Reading a Nanobody Interface on a Bleomycin Resistance Protein, One Substitution at a Time

The target is the bleomycin resistance protein from Sphingomonas sp. Leaf412.

Target sequence: MIGPPSLVPELDVADIALSKTIYRTVFGFDLLIERVEEAFAYLAIGGAHVMMQQVDGPGRRFRTAPMEVPFGRGVNFQIAVRDVDFVHERVLRSGLSIEIGLEERWYRQGDLEQGNRQFVVADPDGYLLRFYQDIGVRPVRVQSDPTA

Starting nanobody, numbered sequentially from its first residue: QVQLQESGGGLVQAGGSLTLSCAVSGLTDIIIIMGWFRQAPGKEREFVAAILWDDDRTYYTDSVKGRFTISRDNAKNTVFLQMNSLKPEDTAVYYCAALVNLKNPRIDSPSSYDYWGQGTQVTVSS

This is the structural model for those sequences.
């Protein structure tokens, strides 16, 4: 990885030490930067980068409302991984809530469909993570002429 | 699958010190949090201290902050509770516990912990 992505979400978390541990040991993120005195961590898995800061920690906070569990209402994060089944197995063993079980979805992109093998899990604060593995492309099928 | 055995309890005078040990064996690599709880007669089991298994972050209930220290050895075979400046109200059975399941990972709740030791008595005389 050369340089950070152009977009990096910053998540408020209730307990940064616990969240950091779960992201590292269950989801497979690497801890790239930690500033313990700021209750701040920067993590990445492949090209997916996230920042975390503890809700009651020092410094500037950008909030639109009081923080109530579940956090991250109205957002989910789609995260490309090399082996989605490996991540899924760790998540199952961990006991975290799987919101959408492992599935295969195909999304139309012009004359092709792009396929994902994916699942959705809630982190300890309720942020939804959608881990996926790219399973390739296929032609969009021409719809058969309906007799109606 | 995780086995826990406490030791080091006993009778001590107020102001004294004790070190409790918790031997940890079995499938220890699934442990996320190790905790100490205590239960006085006729009372509910209450949180004392916790430590993250793969991180040295510690947590304490307010009544023991500055007096008690939770730690573990480098081989992750033993968790310790160093109890200093003991008071009669610290008298209880002390339990070591392991949190493995993250379904509801509240560090200070006994219901979040999956494995428990049999307990060791600590008695503080005035």
């Amino acid at each position: 990885m050369i340089g950070p992505p152009s977009l990096v979400p910053e998540l408020d978390v209730a307990d940064i030490a616990l969240s950091k541990t779960i992201y590292r040991t269950v989801f497979g993120f690497d801890l790239l930067i930690e500033r313990v005195e700021e209750a701040f961590a920067y993590l990445a898995i492949g090209g997916a980068h996230v920042m975390m800061q503890q809700v009651d920690g020092p410094g500037r906070r950008f909030r639109t409302a009081p923080m109530e569990v579940p956090f991250g209402r109205g957002v989910n994060f789609q995260i490309a991984v090399r082996d989605v089944d490996f991540v899924h197995e760790r998540v199952l063993r961990s006991g975290l809530s799987i919101e959408i079980g492992l599935e295969e979805r195909w999304y139309r992109q012009g004359d092709l469909e792009q396929g994902n093998r994916q699942f959705v899990v809630a982190d300890p604060d309720g942020y939804l993570l959608r881990f996926y593995q790219d399973i390739g492309v296929r032609p969009v099928r021409v719809q058969s002429d309906p007799t109606a | 699958q995780v086995q826990l055995q406490e030791s080091g309890g006993g009778l001590v005078q107020a102001g004294g010190s004790l070190t409790l040990s918790c031997a940890v064996s079995g499938l220890t690599d699934i442990i996320i949090i190790m905790g100490w709880f205590r239960q006085a007669p006729g009372k509910e089991r209450e949180f004392v201290a916790a430590i993250l298994w793969d991180d040295d972050r510690t947590y304490y209930t307010d009544s023991v902050k500055g007096r008690f220290t939770i730690s573990r050895d480098n081989a992750k075979n033993t968790v310790f509770l160093q109890m200093n400046s003991l008071k009669p109200e610290d008298t209880a059975v002390y339990y070591c516990a392991a949190l493995v399941n993250l379904k509801n990972p509240r560090i200070d709740s006994p219901s979040s912990y999956d494995y428990w030791g049999q307990g060791t008595q600590v008695t503080v005389s005035s």

The structures and the binding outcomes described here all come from a structure prediction model; none of them was measured in a laboratory.

Q: The starting nanobody is the first reference. What happens when Asp55Gly in CDR2 is combined with Pro105Tyr in CDR3?

A: Predicted binding is reduced. In the reference, the binder's Asp55 forms a salt bridge with Lys20 on a target helix, while Pro105 makes only slight contact with the target's Leu18. The mutant is not placed with confidence, so its new contacts can't be read. Glycine has no side chain to carry a charge, which probably costs the Lys20 bridge, but the pair doesn't show how much Tyr105 contributes. The reference stays as it was.

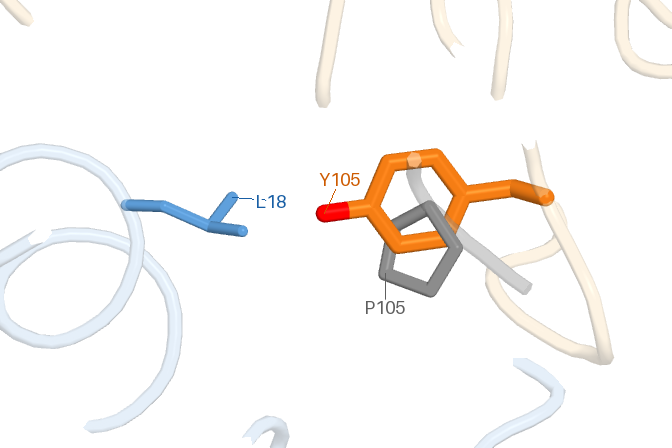
Close-up of Pro105Tyr near the target's Leu18, with the old side chain in gray, the new one in orange and the target in blue. Each close-up shows one of several predicted models, with close polar atoms joined by dashes; the description keeps to bonds found in a majority of the models.

Q: What if CDR2 changes at two places, with Asp55Ser and Tyr59Lys?

A: This mutant is expected to reduce affinity, and it is not carried forward. The reference Tyr59 packs against the target's Asp15, a loop residue, and hydrogen-bonds to it, while Asp55 pairs with Lys20. No reliable pose emerges for the mutant. Serine is polar but uncharged, so it can't replace the salt bridge to Lys20; that is a likely factor, though the two substitutions can't be separated.

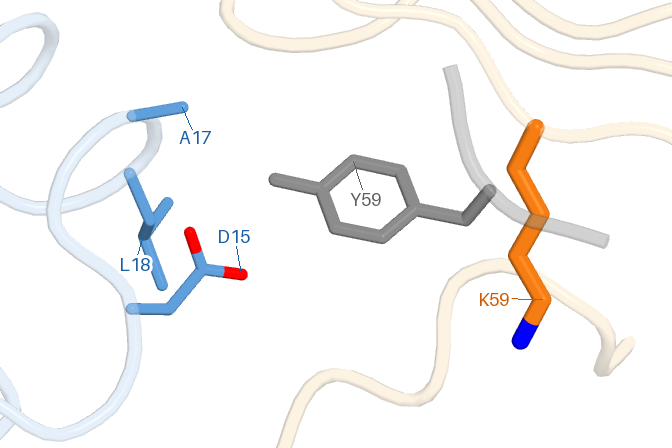
Close-up of Tyr59Lys, with the target's Asp15, Ala17 and Leu18.

Q: Does the same pair of positions respond differently to Asp55Val and Tyr59Arg?

A: No, predicted binding is again reduced, and the reference is kept. The contacts at stake are the same: Asp55 with the target's Lys20, and Tyr59 with its Asp15. Arginine at 59 could in principle attract the acidic Asp15, yet the prediction offers no dependable pose in which to see it do so. The likelier problem is valine, which is hydrophobic and leaves Lys20 without a charged partner.

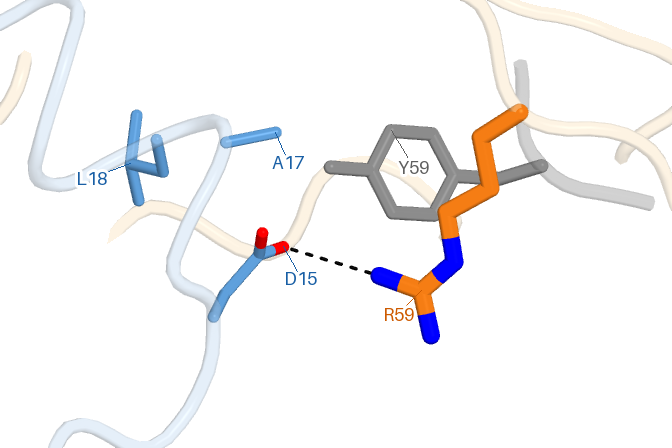
Close-up of Tyr59Arg, with the target's Asp15, Ala17 and Leu18.

Q: How does the nanobody respond to two conservative substitutions, Ile33Val in CDR1 and Leu102Ile in CDR3?

A: Predicted binding is reduced, so neither is kept. Ile33 has only a light touch on the target's Leu18. Leu102 does much more: its side chain packs against Ile22, Ser94 and Leu96 of the target, and its backbone hydrogen-bonds to the backbone of Ser94. The mutant's pose is too uncertain to show what replaces this. Isoleucine is as hydrophobic as leucine but branched differently, so it may fill that pocket less well; the smaller Val33 may also play a part.

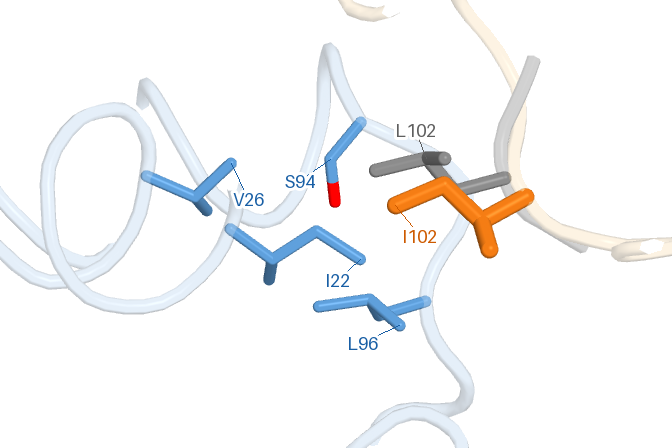
Close-up of Leu102Ile, with the target's Ile22, Val26, Ser94 and Leu96.

Q: What does Ile30Leu in CDR1 do by itself?

A: Predicted binding is essentially unchanged, and the reference stays in place. Ile30 has no lasting contact with the target, whereas Leu30 packs against the target's Arg93. The gain seems to count for little, perhaps because a hydrophobic side chain can't satisfy the charge of an arginine.

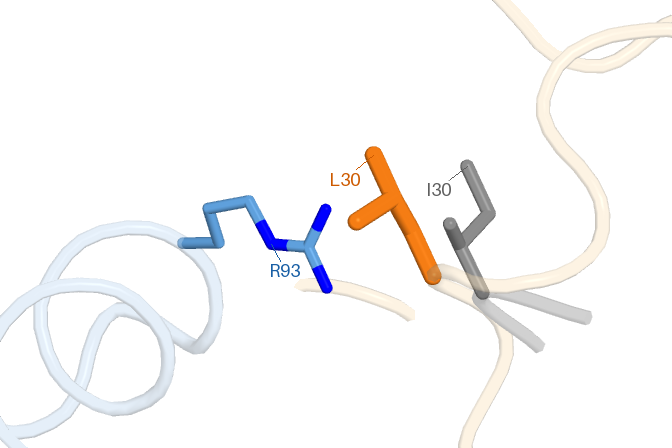
Close-up of Ile30Leu beside the target's Arg93.

Q: And if Ile30Leu is joined by Leu52Ile in CDR2?

A: Predicted binding is improved, and this mutant becomes the new reference, with Leu30 and Ile52. Leu52 had packed against Ala17 and Leu18 on the target's helix; Ile52 packs against Leu18 and Thr21 instead. Leu30 now only grazes Arg93. Since Ile30Leu alone left the prediction unchanged, the benefit probably depends on Ile52, whose branched shape may suit this stretch of helix better. An effect that needs both substitutions remains possible.

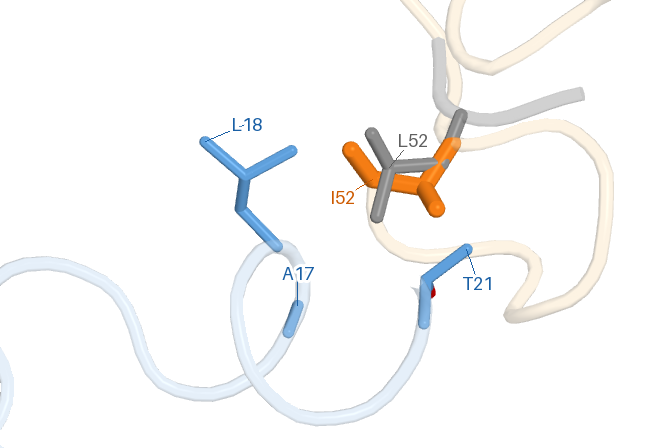
Close-up of Leu52Ile, with the target's Ala17, Leu18 and Thr21.

Q: In the new reference, what follows from Asp55Pro alone?

A: A large loss: predicted binding is strongly reduced, and the substitution is dropped. Asp55 bridges to the target's Lys20, although it also sits near the target's Glu34, which carries the same negative charge. Proline has no charge, so it removes the attraction to Lys20 along with the repulsion from Glu34. The result suggests that the attraction matters more. The mutant's own contacts remain unclear, as its pose is not confident.

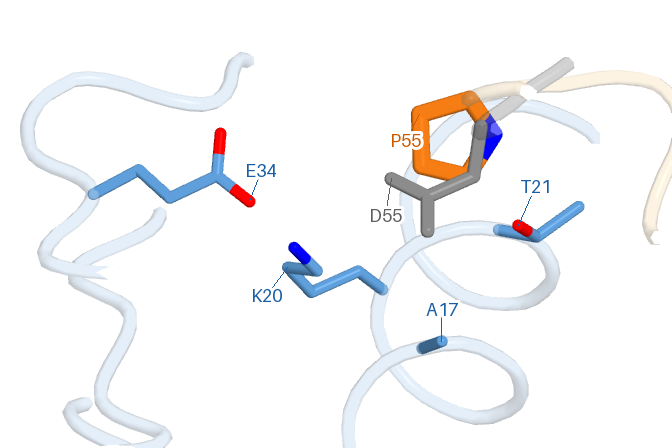
Close-up of Asp55Pro, with the target's Ala17, Lys20, Thr21 and Glu34.

Q: What happens when two side chains become phenylalanine, through Tyr59Phe in CDR2 and Leu102Phe in CDR3?

A: Predicted binding falls sharply, and the reference is unchanged. Tyr59 packs on and hydrogen-bonds to the target's Asp15, while Leu102 sits against Ile22, Ser94 and Leu96. The mutant has no trustworthy pose. Phenylalanine is bulkier than leucine and may not fit where Leu102 does, but the loss of tyrosine's hydroxyl group is tested at the same time, so blame can't be assigned.

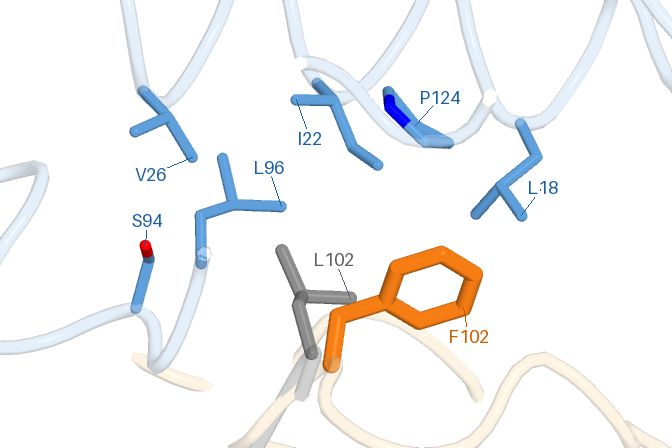
Close-up of Leu102Phe, laid onto the earlier design's pose, with the target's Leu18, Ile22, Val26, Ser94, Leu96 and Pro124.

Q: How does the reference take Ile52Leu together with Asp55Gly, both in CDR2?

A: This mutant is expected to reduce affinity by a wide margin, and it is discarded. It returns position 52 to the starting leucine, giving up the isoleucine that packs against the target's Leu18 and Thr21. It also removes the acid that pairs with Lys20. The loss of that charge is a plausible cause, but the two changes are not tested separately here, and the model can't place the mutant firmly.

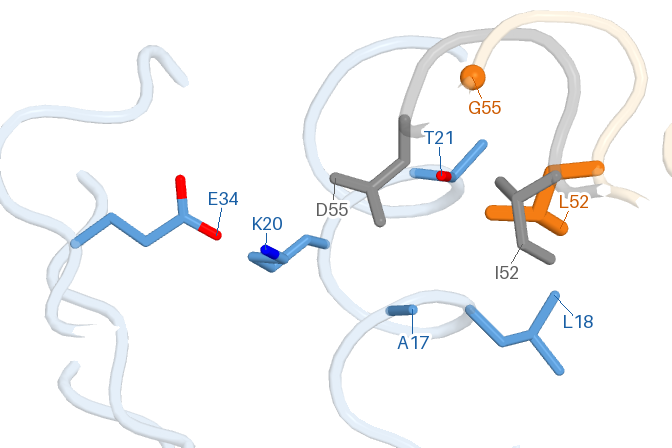
Close-up of Ile52Leu and Asp55Gly, with the target's Ala17, Leu18, Lys20, Thr21 and Glu34.

Q: What if Asp55Gly is paired with Lys103Ser in CDR3 instead?

A: Predicted binding is reduced, and the reference holds. Here the contacts can be followed. Asp55 loses its salt bridge with the target's Lys20, and Gly55 has no stable contact in its place. Lys103 had a backbone-to-backbone hydrogen bond with the target's Gly95; Ser103 only brushes that residue. The missing charge at 55 fits the result, though the weakened contact at 103 may add to it.

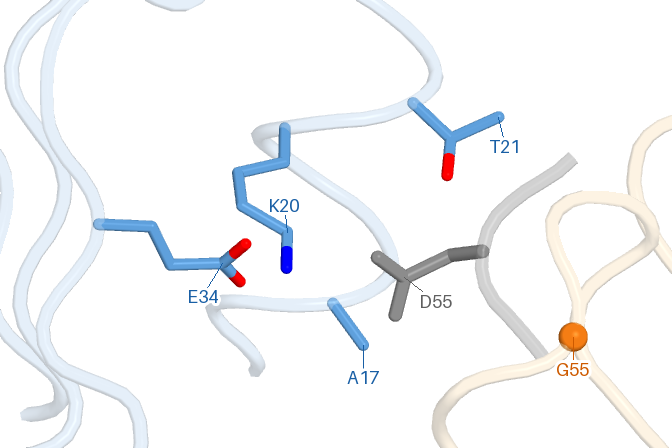
Close-up of Asp55Gly, with the target's Ala17, Lys20, Thr21 and Glu34.

Q: Can the area around the target's Leu18 accept Ile33Thr in CDR1 and Ile52Pro in CDR2?

A: Predicted binding is much reduced, and neither substitution is retained. Ile33 touches the target's Leu18 lightly, while Ile52 packs against both Leu18 and Thr21. With no settled pose for the mutant, the new contacts are unknown. A likely reason is lost hydrophobic bulk, since threonine is more polar than isoleucine and proline is smaller, but the pair doesn't say which matters more.

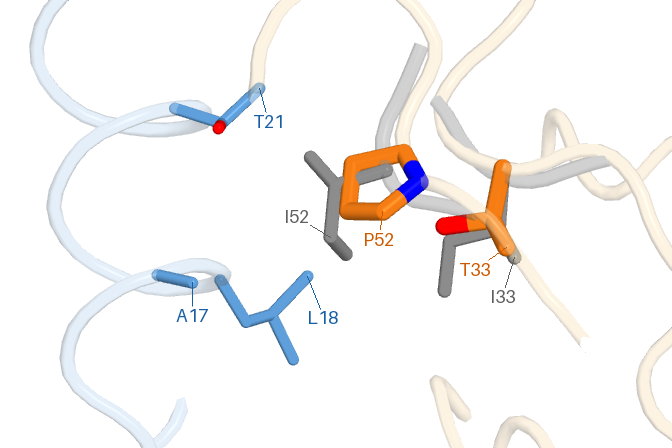
Close-up of Ile52Pro and Ile33Thr, laid onto the earlier design's pose, with the target's Ala17, Leu18 and Thr21.

Q: What is the effect of a larger pair of changes in CDR2, Ile52Tyr and Asp55Arg?

A: Predicted binding is again strongly reduced, and the reference remains. Ile52 gives up its packing on the target's Leu18 and Thr21 for a much larger aromatic ring, and Asp55 gives up its bridge to Lys20. Arginine reverses the charge at 55, so it would be expected to repel Lys20 rather than attract it. The pose is uncertain, and Tyr52 could share the responsibility.

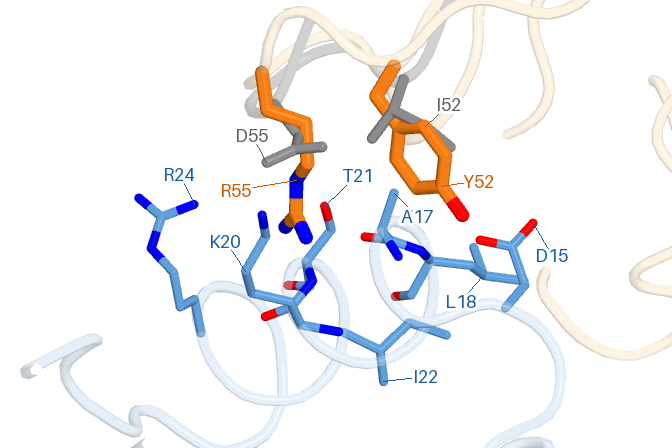
Close-up of Ile52Tyr and Asp55Arg, laid onto the earlier design's pose, with the target's Asp15, Ala17, Leu18, Lys20, Thr21, Ile22 and Arg24.

Q: What do two more polar side chains do, with Ile32Thr in CDR1 and Ile107Lys in CDR3?

A: Predicted binding is improved, and both are carried forward into a new reference. Ile32 had slight contacts with the target's Leu18, Thr21 and Arg/Thr neighbor at position 25, which is Thr25; Thr32 keeps only a slight one with Leu18. Ile107 barely met Asp15, whereas Lys107 forms a salt bridge with it. That pairing of opposite charges is a reasonable explanation, even though Ile52 loses its packing on Leu18. The share due to Thr32 is unknown.

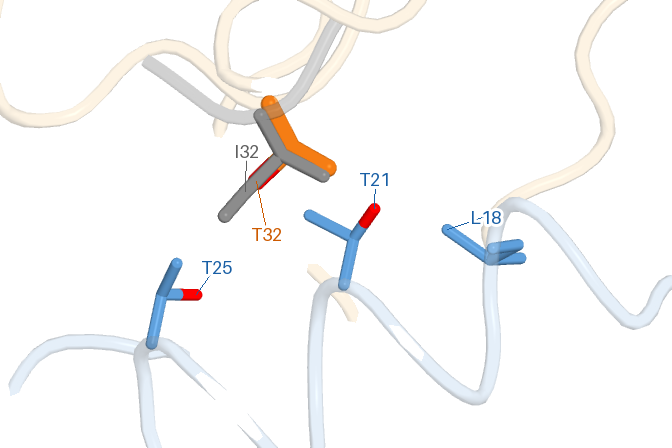
Close-up of Ile32Thr, with the target's Leu18, Thr21 and Thr25.

Q: With Thr32 and Lys107 in the reference, how do Asp29Tyr in CDR1 and Tyr59Phe in CDR2 fare?

A: They are expected to reduce affinity greatly, and they are not kept. Asp29 has no steady contact with the target, but Tyr59 both packs on and hydrogen-bonds to the target's Asp15. Phenylalanine keeps the aromatic ring and lacks the polar hydroxyl, so the loss of that hydrogen bond is a probable contributor. The bulky Tyr29 may also interfere, and the unsettled pose can't decide between them.

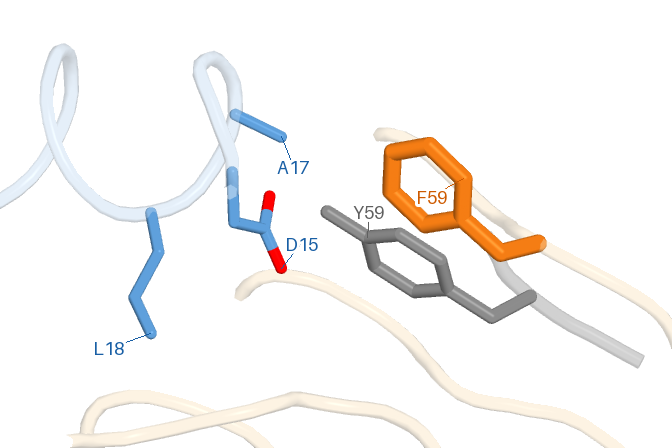
Close-up of Tyr59Phe, with the target's Asp15, Ala17 and Leu18.

Q: What if both positions carry an acid, through Asp55Glu and Tyr59Asp?

A: Predicted binding is reduced, and the reference stands. The longer Glu55 keeps the salt bridge with the target's Lys20 and adds one with Arg24, while still lying close to the like-charged Glu34. Tyr59, however, loses its packing and hydrogen bond with the target's Asp15, and Asp59 finds no steady contact. Two negative charges repel, which may explain why Asp59 doesn't settle beside Asp15. Whether Glu55 alone would help is left open.

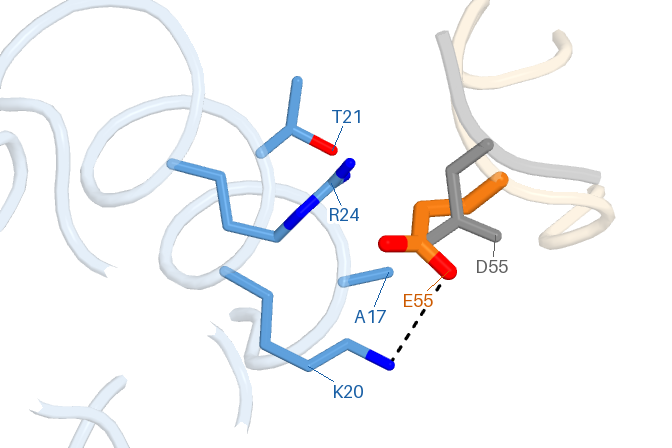
Close-up of Asp55Glu, with the target's Ala17, Lys20, Thr21 and Arg24.

Q: How much does position 52 depend on size, if Ile52Val is the only change?

A: Predicted binding drops by a large amount, so Ile52 stays. Val52 still packs against the target's Thr21, but the surroundings shift. Ile33 now packs on Leu18 and Arg57 forms a salt bridge with Glu34, giving up its packing on Ala17. Tyr59 moves its packing from Asp15 to Ala17 and loses its hydrogen bond. Valine's smaller side chain may let the interface rearrange; the contacts, a mix of gains and losses, don't fully account for so large a fall.

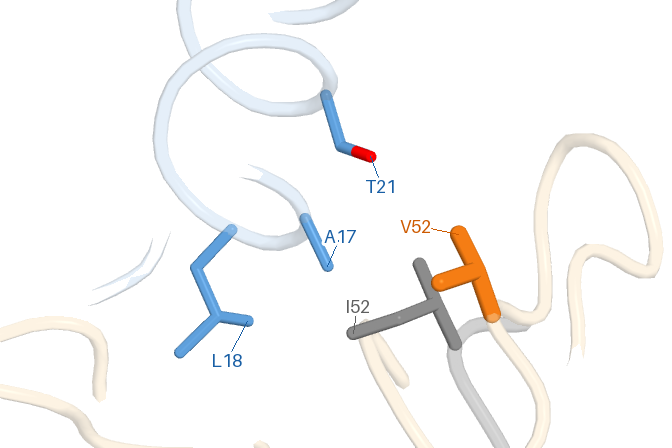
Close-up of Ile52Val, with the target's Ala17, Leu18 and Thr21.

Q: And if position 52 becomes polar, with Ile52Gln alone?

A: Predicted binding is again far weaker, and the reference is unchanged. Ile52 packs against the target's Thr21, with Leu18 nearby. Glutamine is similar in reach but has a polar end, which is probably a poor match for a largely hydrophobic contact. The mutant has no confident pose to show where that side chain goes.

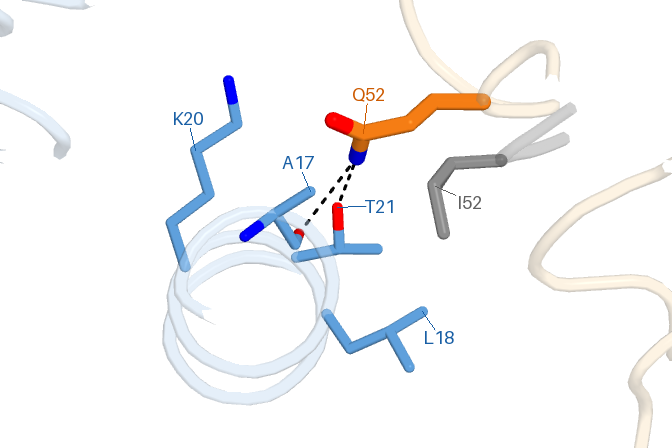
Close-up of Ile52Gln, with the target's Ala17, Leu18, Lys20 and Thr21.

Q: What does Arg57Lys in CDR2 do, when one positive side chain replaces another?

A: Predicted binding is improved, and Lys57 enters the reference. Like Arg57, it packs against the target's Ala17. Elsewhere, Ile52 regains its packing on Leu18, while Lys107 loses its salt bridge with Asp15. The substitution keeps the charge, so charge alone doesn't explain the gain. The recovered hydrophobic packing may help, but the contacts give no clear account.

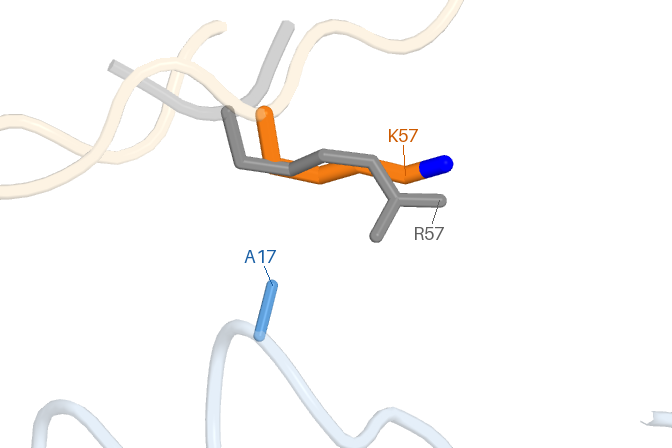
Close-up of Arg57Lys beside the target's Ala17.

That mutant is the overall best. It differs from the starting nanobody by Ile30Leu, Ile32Thr, Leu52Ile, Arg57Lys and Ile107Lys, and its predicted binding is far better than the start's, with a confident predicted interface.

Final nanobody: QVQLQESGGGLVQAGGSLTLSCAVSGLTDLITIMGWFRQAPGKEREFVAAIIWDDDKTYYTDSVKGRFTISRDNAKNTVFLQMNSLKPEDTAVYYCAALVNLKNPRKDSPSSYDYWGQGTQVTVSS

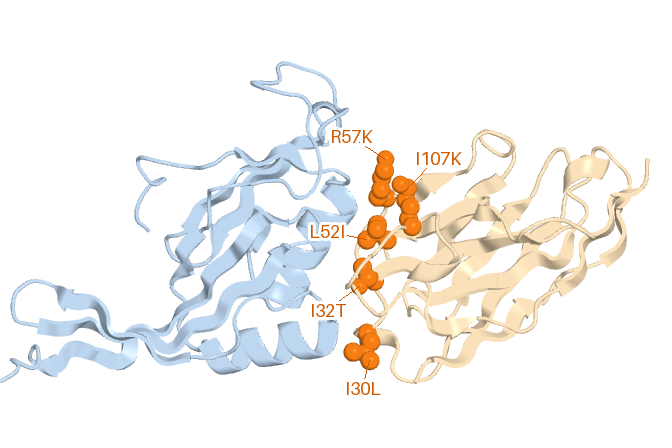
The whole final complex, with the target in pale blue, the nanobody in pale orange and the side chains that differ from the start as orange spheres.

What does this target want from a binder? The predictions favor a CDR2 that lies along the target helix containing Ala17, Leu18, Lys20 and Thr21, with a small hydrophobic patch flanked by charge. Position 52 faces Leu18 and Thr21 and favors isoleucine. Valine and glutamine, each tested alone, are much worse, so both size and polarity appear to matter. Proline, tyrosine and a return to leucine also do badly, but only alongside other changes.

Position 55 favors an acid to pair with Lys20. Proline alone is costly, and glycine, serine, valine and arginine all appear in weakened pairs. Glutamate keeps the salt bridge, but its own effect is hidden by the change at 59. At position 57, lysine is preferred to arginine next to Ala17, for reasons the contacts leave open.

Tyrosine at 59 is worth keeping for its packing and hydrogen bond with Asp15. Lysine, arginine, phenylalanine and aspartate all accompany poorer predictions, though never alone. In CDR3, Leu102 fits against Ile22, Ser94 and Leu96, and both isoleucine and phenylalanine there belong to weakened pairs. Pro105 packs on Leu18 in the final design; its tyrosine replacement was tested only with the loss of Asp55.

The gain with Lys107 arrived together with Thr32, and its salt bridge to Asp15 is absent from the final predicted interface, so that lesson is tentative. Overall, the predictions favor keeping the acid at 55, the isoleucine at 52, and the Tyr59 and Leu102 contacts, and advise against uncharged side chains facing Lys20 or a polar or smaller one at position 52.